# Mutating a nanobody against HapK

HapK is a REDY-like protein from Pseudomonadota. The site in question combines a helical face, a short loop and a strand, with hydrophobic side chains alongside polar and charged ones.

The target sequence, possibly one domain of the protein: MTTVIVLFNLKPGVSVADYERFARETDLPIVNKLPSVNHFEVLRSTGLLGGGNAPFQYIEILRLKSLEALGNDVSSDTMKRVAAEFRKLADNPQFILTESVGAQQ

The starting nanobody: EVQLVESGGGLVQAGESLRLSCAASGSLSGIYSMGWYRQPPGKQREGVAAIILGLYESYAESVKGRFAISKANAKNTVYLQMNSLRPEDTAVYYCKVSKVSGDYWGQGTQVTVSS

In silico complex, binder last:
Amino acid sequence: MTTVIVLFNLKPGVSVADYERFARETDLPIVNKLPSVNHFEVLRSTGLLGGGNAPFQYIEILRLKSLEALGNDVSSDTMKRVAAEFRKLADNPQFILTESVGAQQ
Amino acid sequence: EVQLVESGGGLVQAGESLRLSCAASGSLSGIYSMGWYRQPPGKQREGVAAIILGLYESYAESVKGRFAISKANAKNTVYLQMNSLRPEDTAVYYCKVSKVSGDYWGQGTQVTVSS
């Protein structure tokens, strides 16, 4: 089981309201229905625990059956449109592959 | 098995542009990332730019706004357009393809930017 973490800030001039509308109405519903996706959530940073600004405004957590299965699901015209909209909003998003260090399966 | 053939490196002056190409062949199913790394003289290899899942682009902060990655799907070729080159961009540039089974690397192409 693979978890992908996506870290990003919004592009200059993109409002929180516009991005979060896209996230709630388009990104979350569509991505969570993909067969390859076990869980997808979008988190807004509210700051560092010790105070000050977090280095990224948004964190996405994407829990997958496999990267290969996701690759098949995202080839659709629908996912191409969703990705194109995300690219207009997010500034240079970083995609991090992770594996669990814990014992849970 | 993936084979990668790189081209487009060379010697240029600061402020000029280069375009690198990486043609991929062989077993191309299951690729989740295609992109570029570089190794500056005396330094470790570092990521430059990648296309993830054929949908998303990601860049190192040092090249953001100057470099652009793209892919010609019909040719299975990934390009790196390098604009506004600086002497610190001097490095061997490597194409990389990532599959679940492992990573595949090109042989590297030298980019040298003189002041």
């Amino acid at each position: 089981m693979t978890t992908v973490i996506v870290l990003f800030n919004l592009k200059p001039g993109v409002s929180v309201a516009d991005y979060e509308r896209f996230a709630r109405e388009t990104d979350l519903p569509i991505v969570n229905k993909l067969p390859s996706v076990n869980h997808f959530e979008v988190l807004r940073s509210t700051g560092l625990l010790g105070g000050g600004n977090a280095p990224f405004q948004y964190i996405e957590i994407l829990r997958l059956k496999s990267l290969e299965a996701l690759g098949n699901d995202v080839s659709s015209d629908t996912m191409k449109r969703v990705a194109a909209e995300f690219r207009k909003l997010a500034d240079n998003p970083q995609f991090i592959l992770t594996e669990s260090v814990g014992a849970q399966q | 098995e993936v084979q990668l053939v790189e081209s487009g490196g060379g010697l240029v002056q600061a402020g000029e542009s280069l375009r690198l190409s990486c043609a991929a062949s062989g077993s191309l199913s299951g690729i989740y990332s295609m992109g570029w790394y570089r190794q500056p003289p005396g330094k470790q290899r570092e990521g430059v730019a990648a296309i993830i899942l054929g949908l998303y682009e990601s860049y190192a902060e040092s090249v953001k706004g100057r470099f652009a990655i793209s892919k010609a799907n019909a040719k299975n070729t990934v390009y790196l357009q390098m604009n506004s080159l600086r002497p610190e961009d001097t490095a061997v540039y490597y194409c990389k393809v990532s599959k679940v089974s492992g990573d595949y690397w090109g042989q590297g192409t030298q980019v040298t930017v003189s002041s």

Every structure and outcome here is a computational prediction, with nothing measured at the bench. Numbering runs sequentially along each chain rather than by an antibody scheme, and mutations are always in the binder.

At the start, the binder's Y32 in CDR1 rests on target L67 and L97. In CDR2, I52, L53, L55 and Y56 cover a largely nonpolar target surface of L70, V74, K80, A83, F86 and F95. Binder S58, Y59 and framework K64 make polar contacts along target D91 to Q94.

## 1. G30N

G30N ranks about level with the starting sequence, which remains the working design. The CDR1 glycine only grazes target E68, whereas asparagine lies against it and forms a hydrogen bond. The added contact brings no evident advantage.

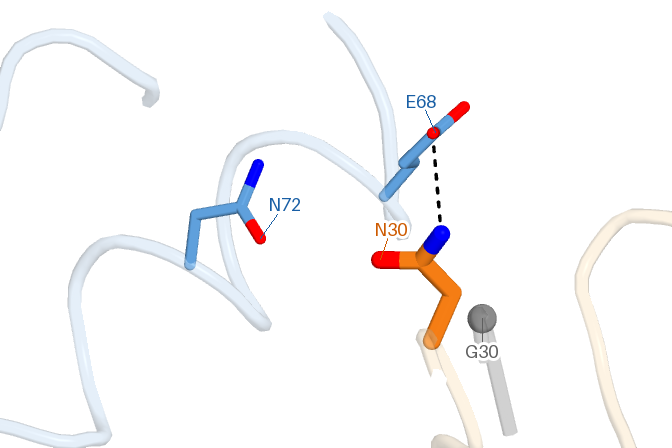
G30N near target E68 and N72, with the old side chain gray, the new one orange and target residues blue. Each close-up shows one of several predicted models, with close polar atoms joined by dashes; a bond that most other predictions lack is treated as absent in the text.

## 2. L55M + Y56D + S58A + Y59K

L55M + Y56D + S58A + Y59K gives a poorer predicted binder. The mutant cannot be placed reliably, so its contacts are unknown. Aspartate seems a poor substitute for a ring lying on target A83, F86 and F95, and alanine lacks the hydroxyl that serine offers to target P93 and Q94, but any of the four mutations could contribute.

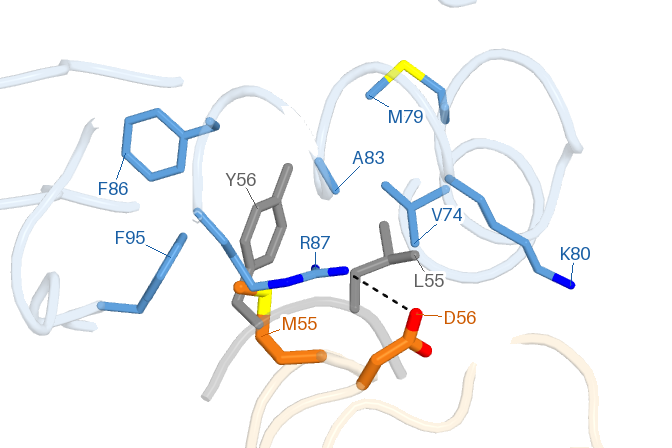
L55M and Y56D with target V74, K80, A83, F86 and F95.

## 3. Y32A + L53S

Y32A + L53S ranks lower than the working design, and its pose is uncertain. Both mutations shorten side chains that cover target leucines: L67 and L97 for the tyrosine, L70 for the leucine. Lost hydrophobic burial is the likely cost.

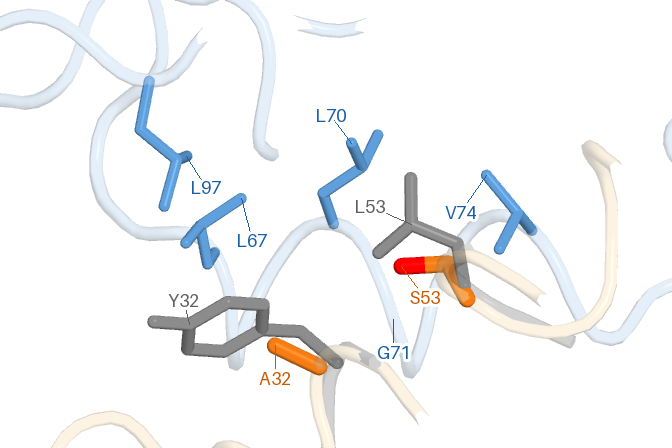
L53S and Y32A, laid onto the earlier design's pose, near target L67, L70 and L97.

## 4. G30M + Y32G + L53Y + L55T

Together, G30M + Y32G + L53Y + L55T are predicted to diminish binding. No dependable pose emerges. Glycine removes the ring that meets target L67 and L97, and threonine may be too short to span target V74, K80 and A83. Against that background, the larger residues at binder positions 30 and 53 cannot be judged.

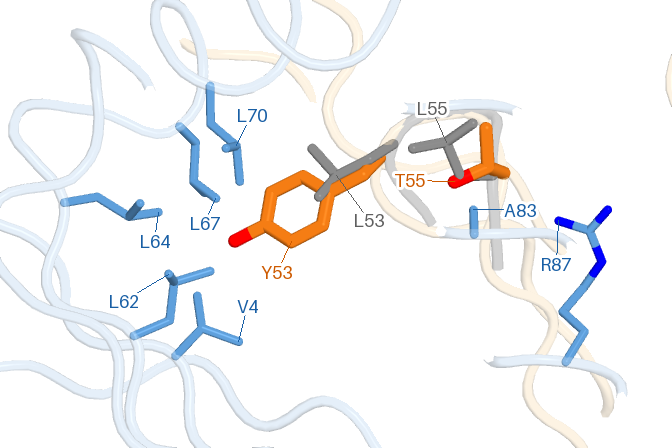
L53Y and L55T, superposed on the earlier design's pose, with target L67, L70, A83 and R87.

## 5. G54D + Y56F

G54D + Y56F ranks far higher and becomes the working design. The contacts do not explain the gain: binder position 54 has no steady partner before or after, and phenylalanine meets target A83, F86 and F95 just as tyrosine does. Dropping the hydroxyl may make the ring easier to bury in this nonpolar patch, or aspartate may favor a useful CDR2 conformation. The credit belongs to the pair.

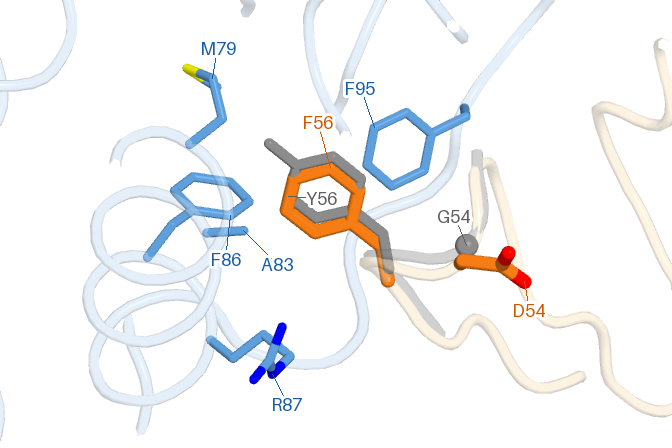
Y56F and G54D with target A83, F86, R87 and F95.

## 6. Y32N + L55M

With Y32N + L55M, the nanobody is a much poorer predicted binder, with no settled orientation on the target. A small amide is probably ill suited to target L67 and L97. Methionine stays hydrophobic, but it is more flexible than leucine and may fit less snugly against target V74, K80 and A83.

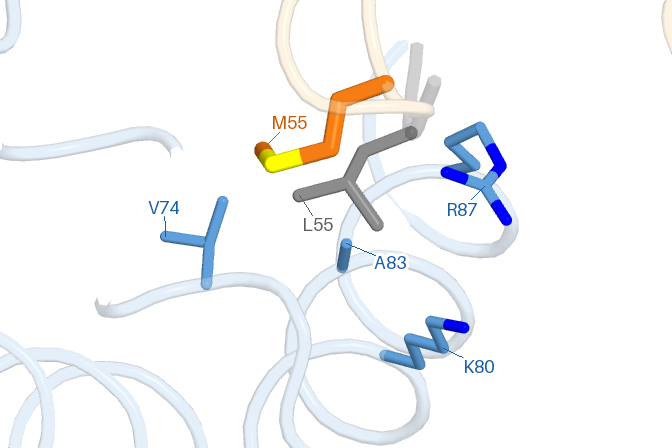
L55M beside target V74, K80, A83 and R87.

## 7. F56L

F56L alone ranks lower. Leucine still reaches target F86 and F95 but loses the contact with A83. Hydrophobicity by itself appears insufficient here: a broad, flat ring probably does better at bridging the target's helix and strand and at pairing with its two phenylalanines.

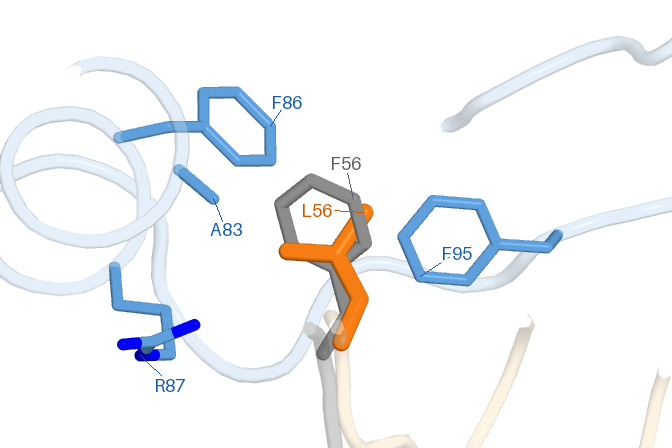
F56L among target A83, F86, R87 and F95.

## 8. Y32V + I52W

Y32V + I52W is predicted to diminish binding sharply, and the model is too uncertain to assign contacts. Valine may fall short of target L67 and L97, while tryptophan may crowd the space where isoleucine meets target F95.

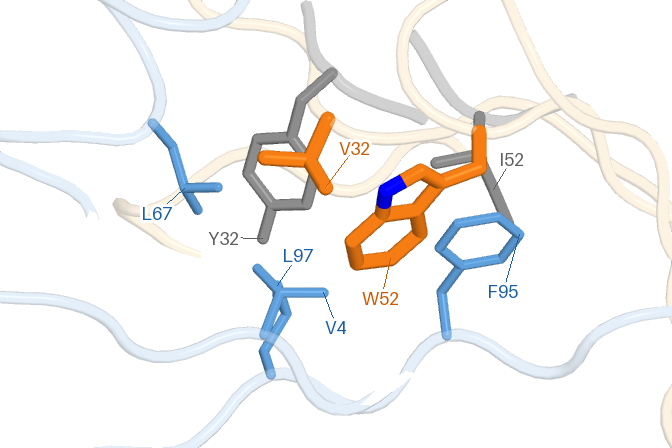
I52W and Y32V with target V4, L67, F95 and L97.

## 9. I52Y + F56Y

The I52Y + F56Y mutant ranks far lower and has no trustworthy pose. It again puts a bulky ring where isoleucine touches target F95, and it restores the hydroxyl on the ring facing target A83, F86 and F95. Crowding, the cost of burying a polar group, or both could be responsible.

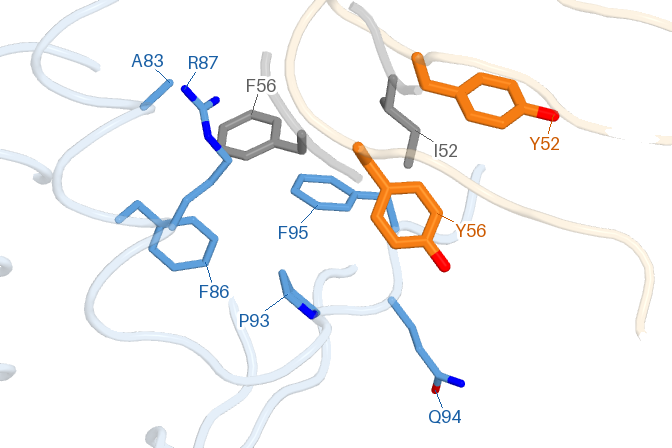
F56Y and I52Y near target A83, F86, P93 and F95.

## 10. Y32W

Y32W makes a far poorer predicted binder. Tyrosine sits on target L67 and L97, but with tryptophan the complex is no longer predicted with confidence. This single mutation shows that an aromatic residue at binder position 32 is not enough. The indole may be too large, or the wrong shape.

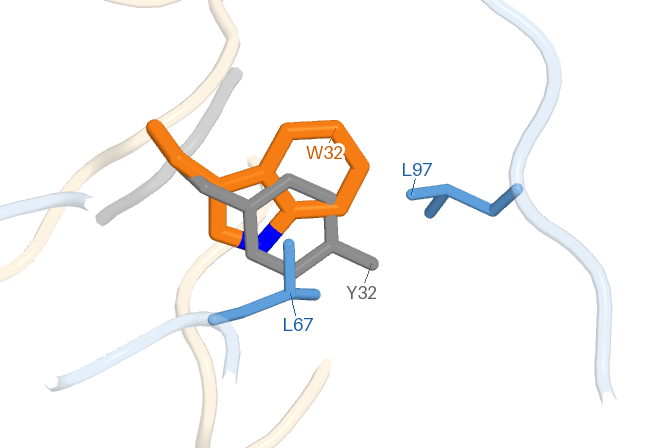
Y32W beside target L67 and L97.

## 11. L28I + Y32L + D54G + S58N

L28I + Y32L + D54G + S58N ranks much lower. Binder L32 keeps target L67 but loses L97, and binder N58 preserves serine's hydrogen bond to the target P93 backbone. Binder positions 28 and 54 have no lasting contact either way. Thinner packing may matter, as may undoing G54D, but the effects cannot be separated.

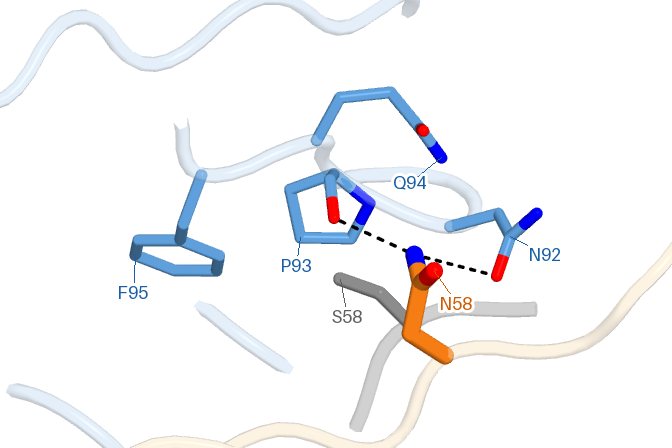
S58N alongside target N92, P93, Q94 and F95.

## 12. Y32M + L55Q

Predicted binding diminishes with Y32M + L55Q. Methionine holds on to target L67 and gives up L97. Glutamine retains target A83 and the backbone hydrogen bond to R87, but loses V74 and K80. Since that bond survives, reduced nonpolar packing at the two positions is the likelier cause.

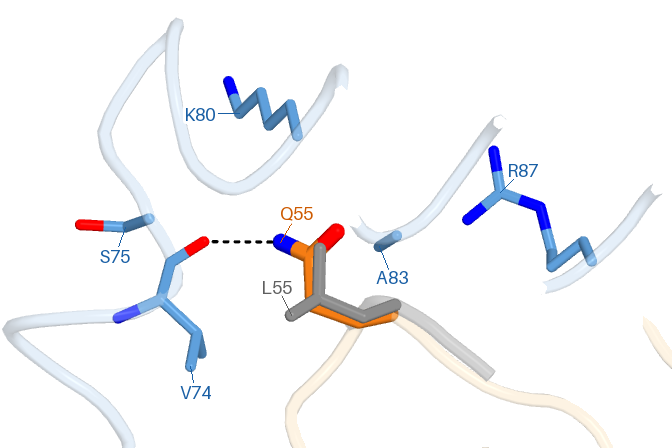
L55Q with target V74, K80, A83 and R87.

## 13. L55Q + S58N + Y59F + V100L

L55Q + S58N + Y59F + V100L ranks far lower, with no reliable placement. Glutamine may again forfeit target V74 and K80. The other mutations alter side chains next to target N92 and P93 and enlarge a CDR3 residue that only brushes target L67 and E68, so no single cause can be assigned.

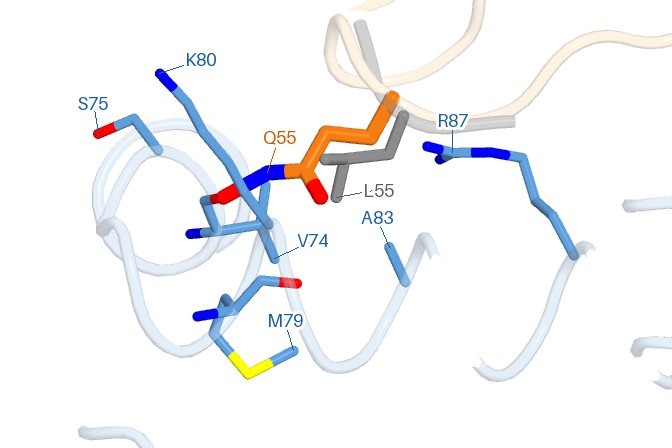
L55Q near target V74, M79, K80, A83 and R87.

## 14. L53F

L53F is predicted to boost binding and joins the working design. Leucine touches only target L70, whereas phenylalanine extends along the helix over L70, G71 and V74. Glycine's lack of a side chain probably leaves a shallow hollow that suits a flat ring.

The rest of the interface adjusts too. Binder F56 picks up target R87, binder V100 settles against target E68, and binder Y32 loses target L97.

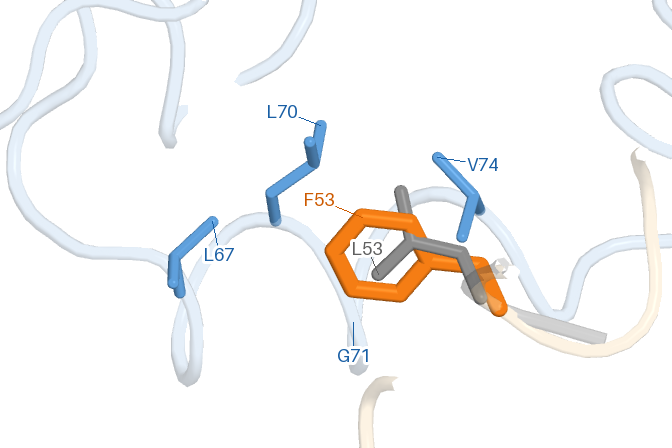
L53F with target L67, L70, G71 and V74.

## 15. G30N + I31V + S58T + V100P

G30N + I31V + S58T + V100P yields a better predicted binder, and all four mutations are carried forward. Threonine keeps the hydrogen bond to the target P93 backbone and recovers one to Q94, which serine makes in the starting design but has since lost. Asparagine lies against target E68 and hydrogen-bonds to it, and proline takes over valine's contact with the same glutamate. Binder position 31 still has no steady partner, and binder I52 slips off target F95.

Threonine and proline may also stiffen their loops. G30N made no difference alone in the starting design, so the gain probably involves its companions or the changed background.

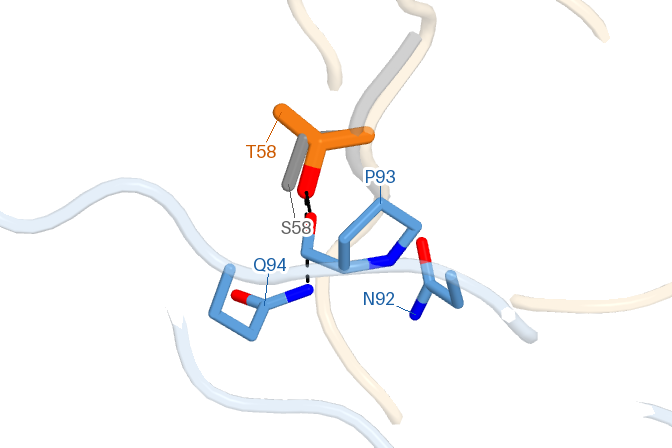
S58T beside target N92, P93 and Q94.

## 16. Y32T + L55P

Y32T + L55P ranks far lower than the working design and cannot be positioned with confidence. Threonine offers target L67 less surface than tyrosine does. Proline lacks leucine's reach toward target V74, K80 and A83, and it may distort the binder backbone where it hydrogen-bonds to target R87.

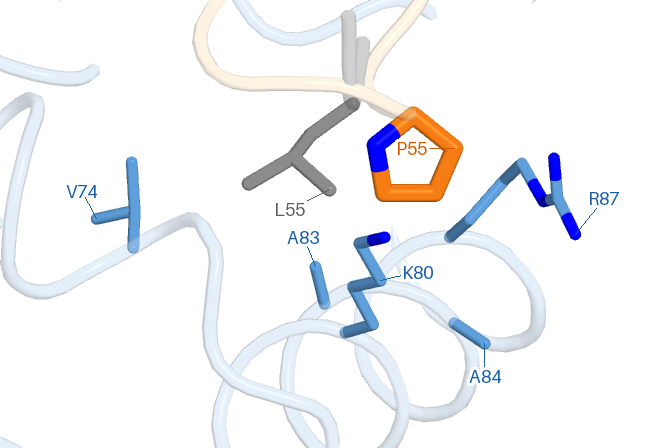
L55P with target V74, K80, A83 and R87.

## 17. E57A + D103S

E57A + D103S leaves predicted binding essentially unchanged and is not kept. Binder position 57 only skims target N92 with either side chain, and position 103 in CDR3 makes no consistent contact. Both acids seem peripheral to the interface.

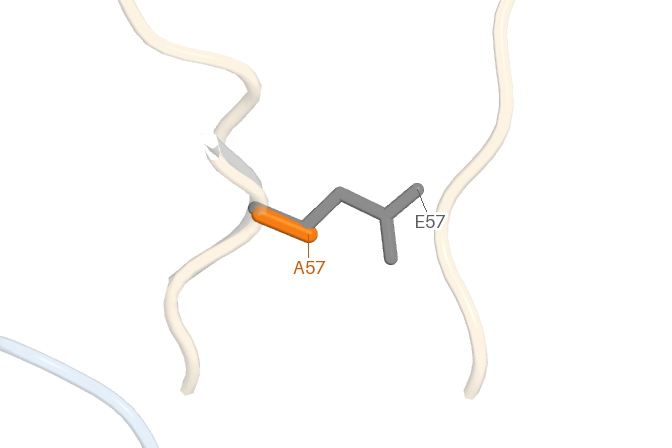
E57A, with no target residue close enough to be drawn.

## 18. Y59E

Y59E produces a much poorer predicted binder. Glutamate keeps the backbone hydrogen bond to target N92, but loses both the packing against that residue and the backbone bond to target Q94. Binder K64 also comes away from target N92, although binder I52 regains target F95. The tyrosine ring probably braces this polar edge in a way that a flexible, charged side chain cannot.

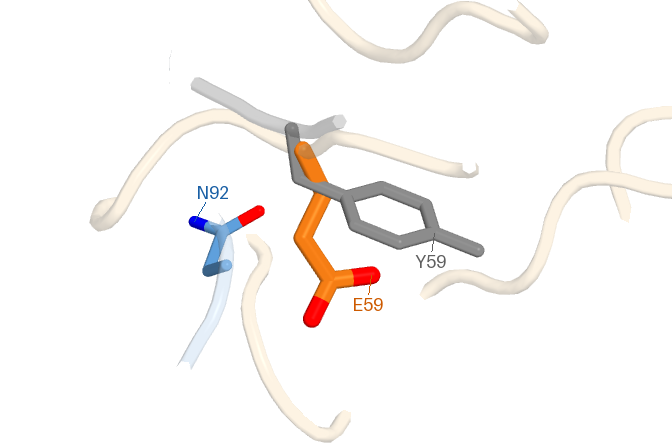
Y59E next to target N92.

## What HapK wants from a binder

The best design is mutant 15, which ranks far higher than the start and has a confidently predicted interface. It carries G30N + I31V + L53F + G54D + Y56F + S58T + V100P.

Its sequence: EVQLVESGGGLVQAGESLRLSCAASGSLSNVYSMGWYRQPPGKQREGVAAIIFDLFETYAESVKGRFAISKANAKNTVYLQMNSLRPEDTAVYYCKVSKPSGDYWGQGTQVTVSS

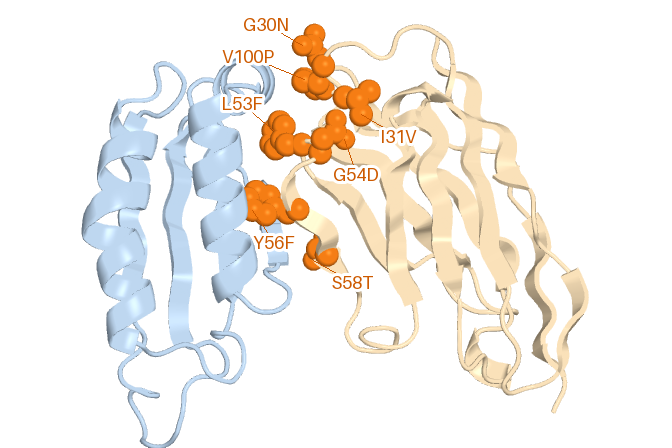
The final complex, with the target pale blue, the binder pale orange and side chains that differ from the start as orange spheres.

The predictions favor a hydrophobic core supplied by CDR2. Binder F53 lies over target L70, G71 and V74, binder L55 spans target V74, K80 and A83 while its backbone bonds to R87, and binder F56 meets target A83, F86, R87 and F95. Single mutations support phenylalanine over leucine at both 53 and 56.

Beside that core, they favor polar partners for target D91 to Q94: a small hydroxyl side chain at binder position 58, tyrosine at 59, and K64 in a salt bridge with target D91, though that lysine is never varied. On the other flank, binder Y32 covers target L67, while binder N30 and P100 meet target E68. Binder D54 and V31 arrive in favorable combinations, but their own contributions are unresolved.

The predictions disfavor glutamate at binder position 59 and tryptophan at 32, each tested alone. Every other mutant that replaces binder Y32 or L55, or puts a large ring at 52, also ranks lower, though always with accompanying mutations. The safer course is to keep those three residues and look for gains where a side chain can cover more of the target's nonpolar surface, as F53 does.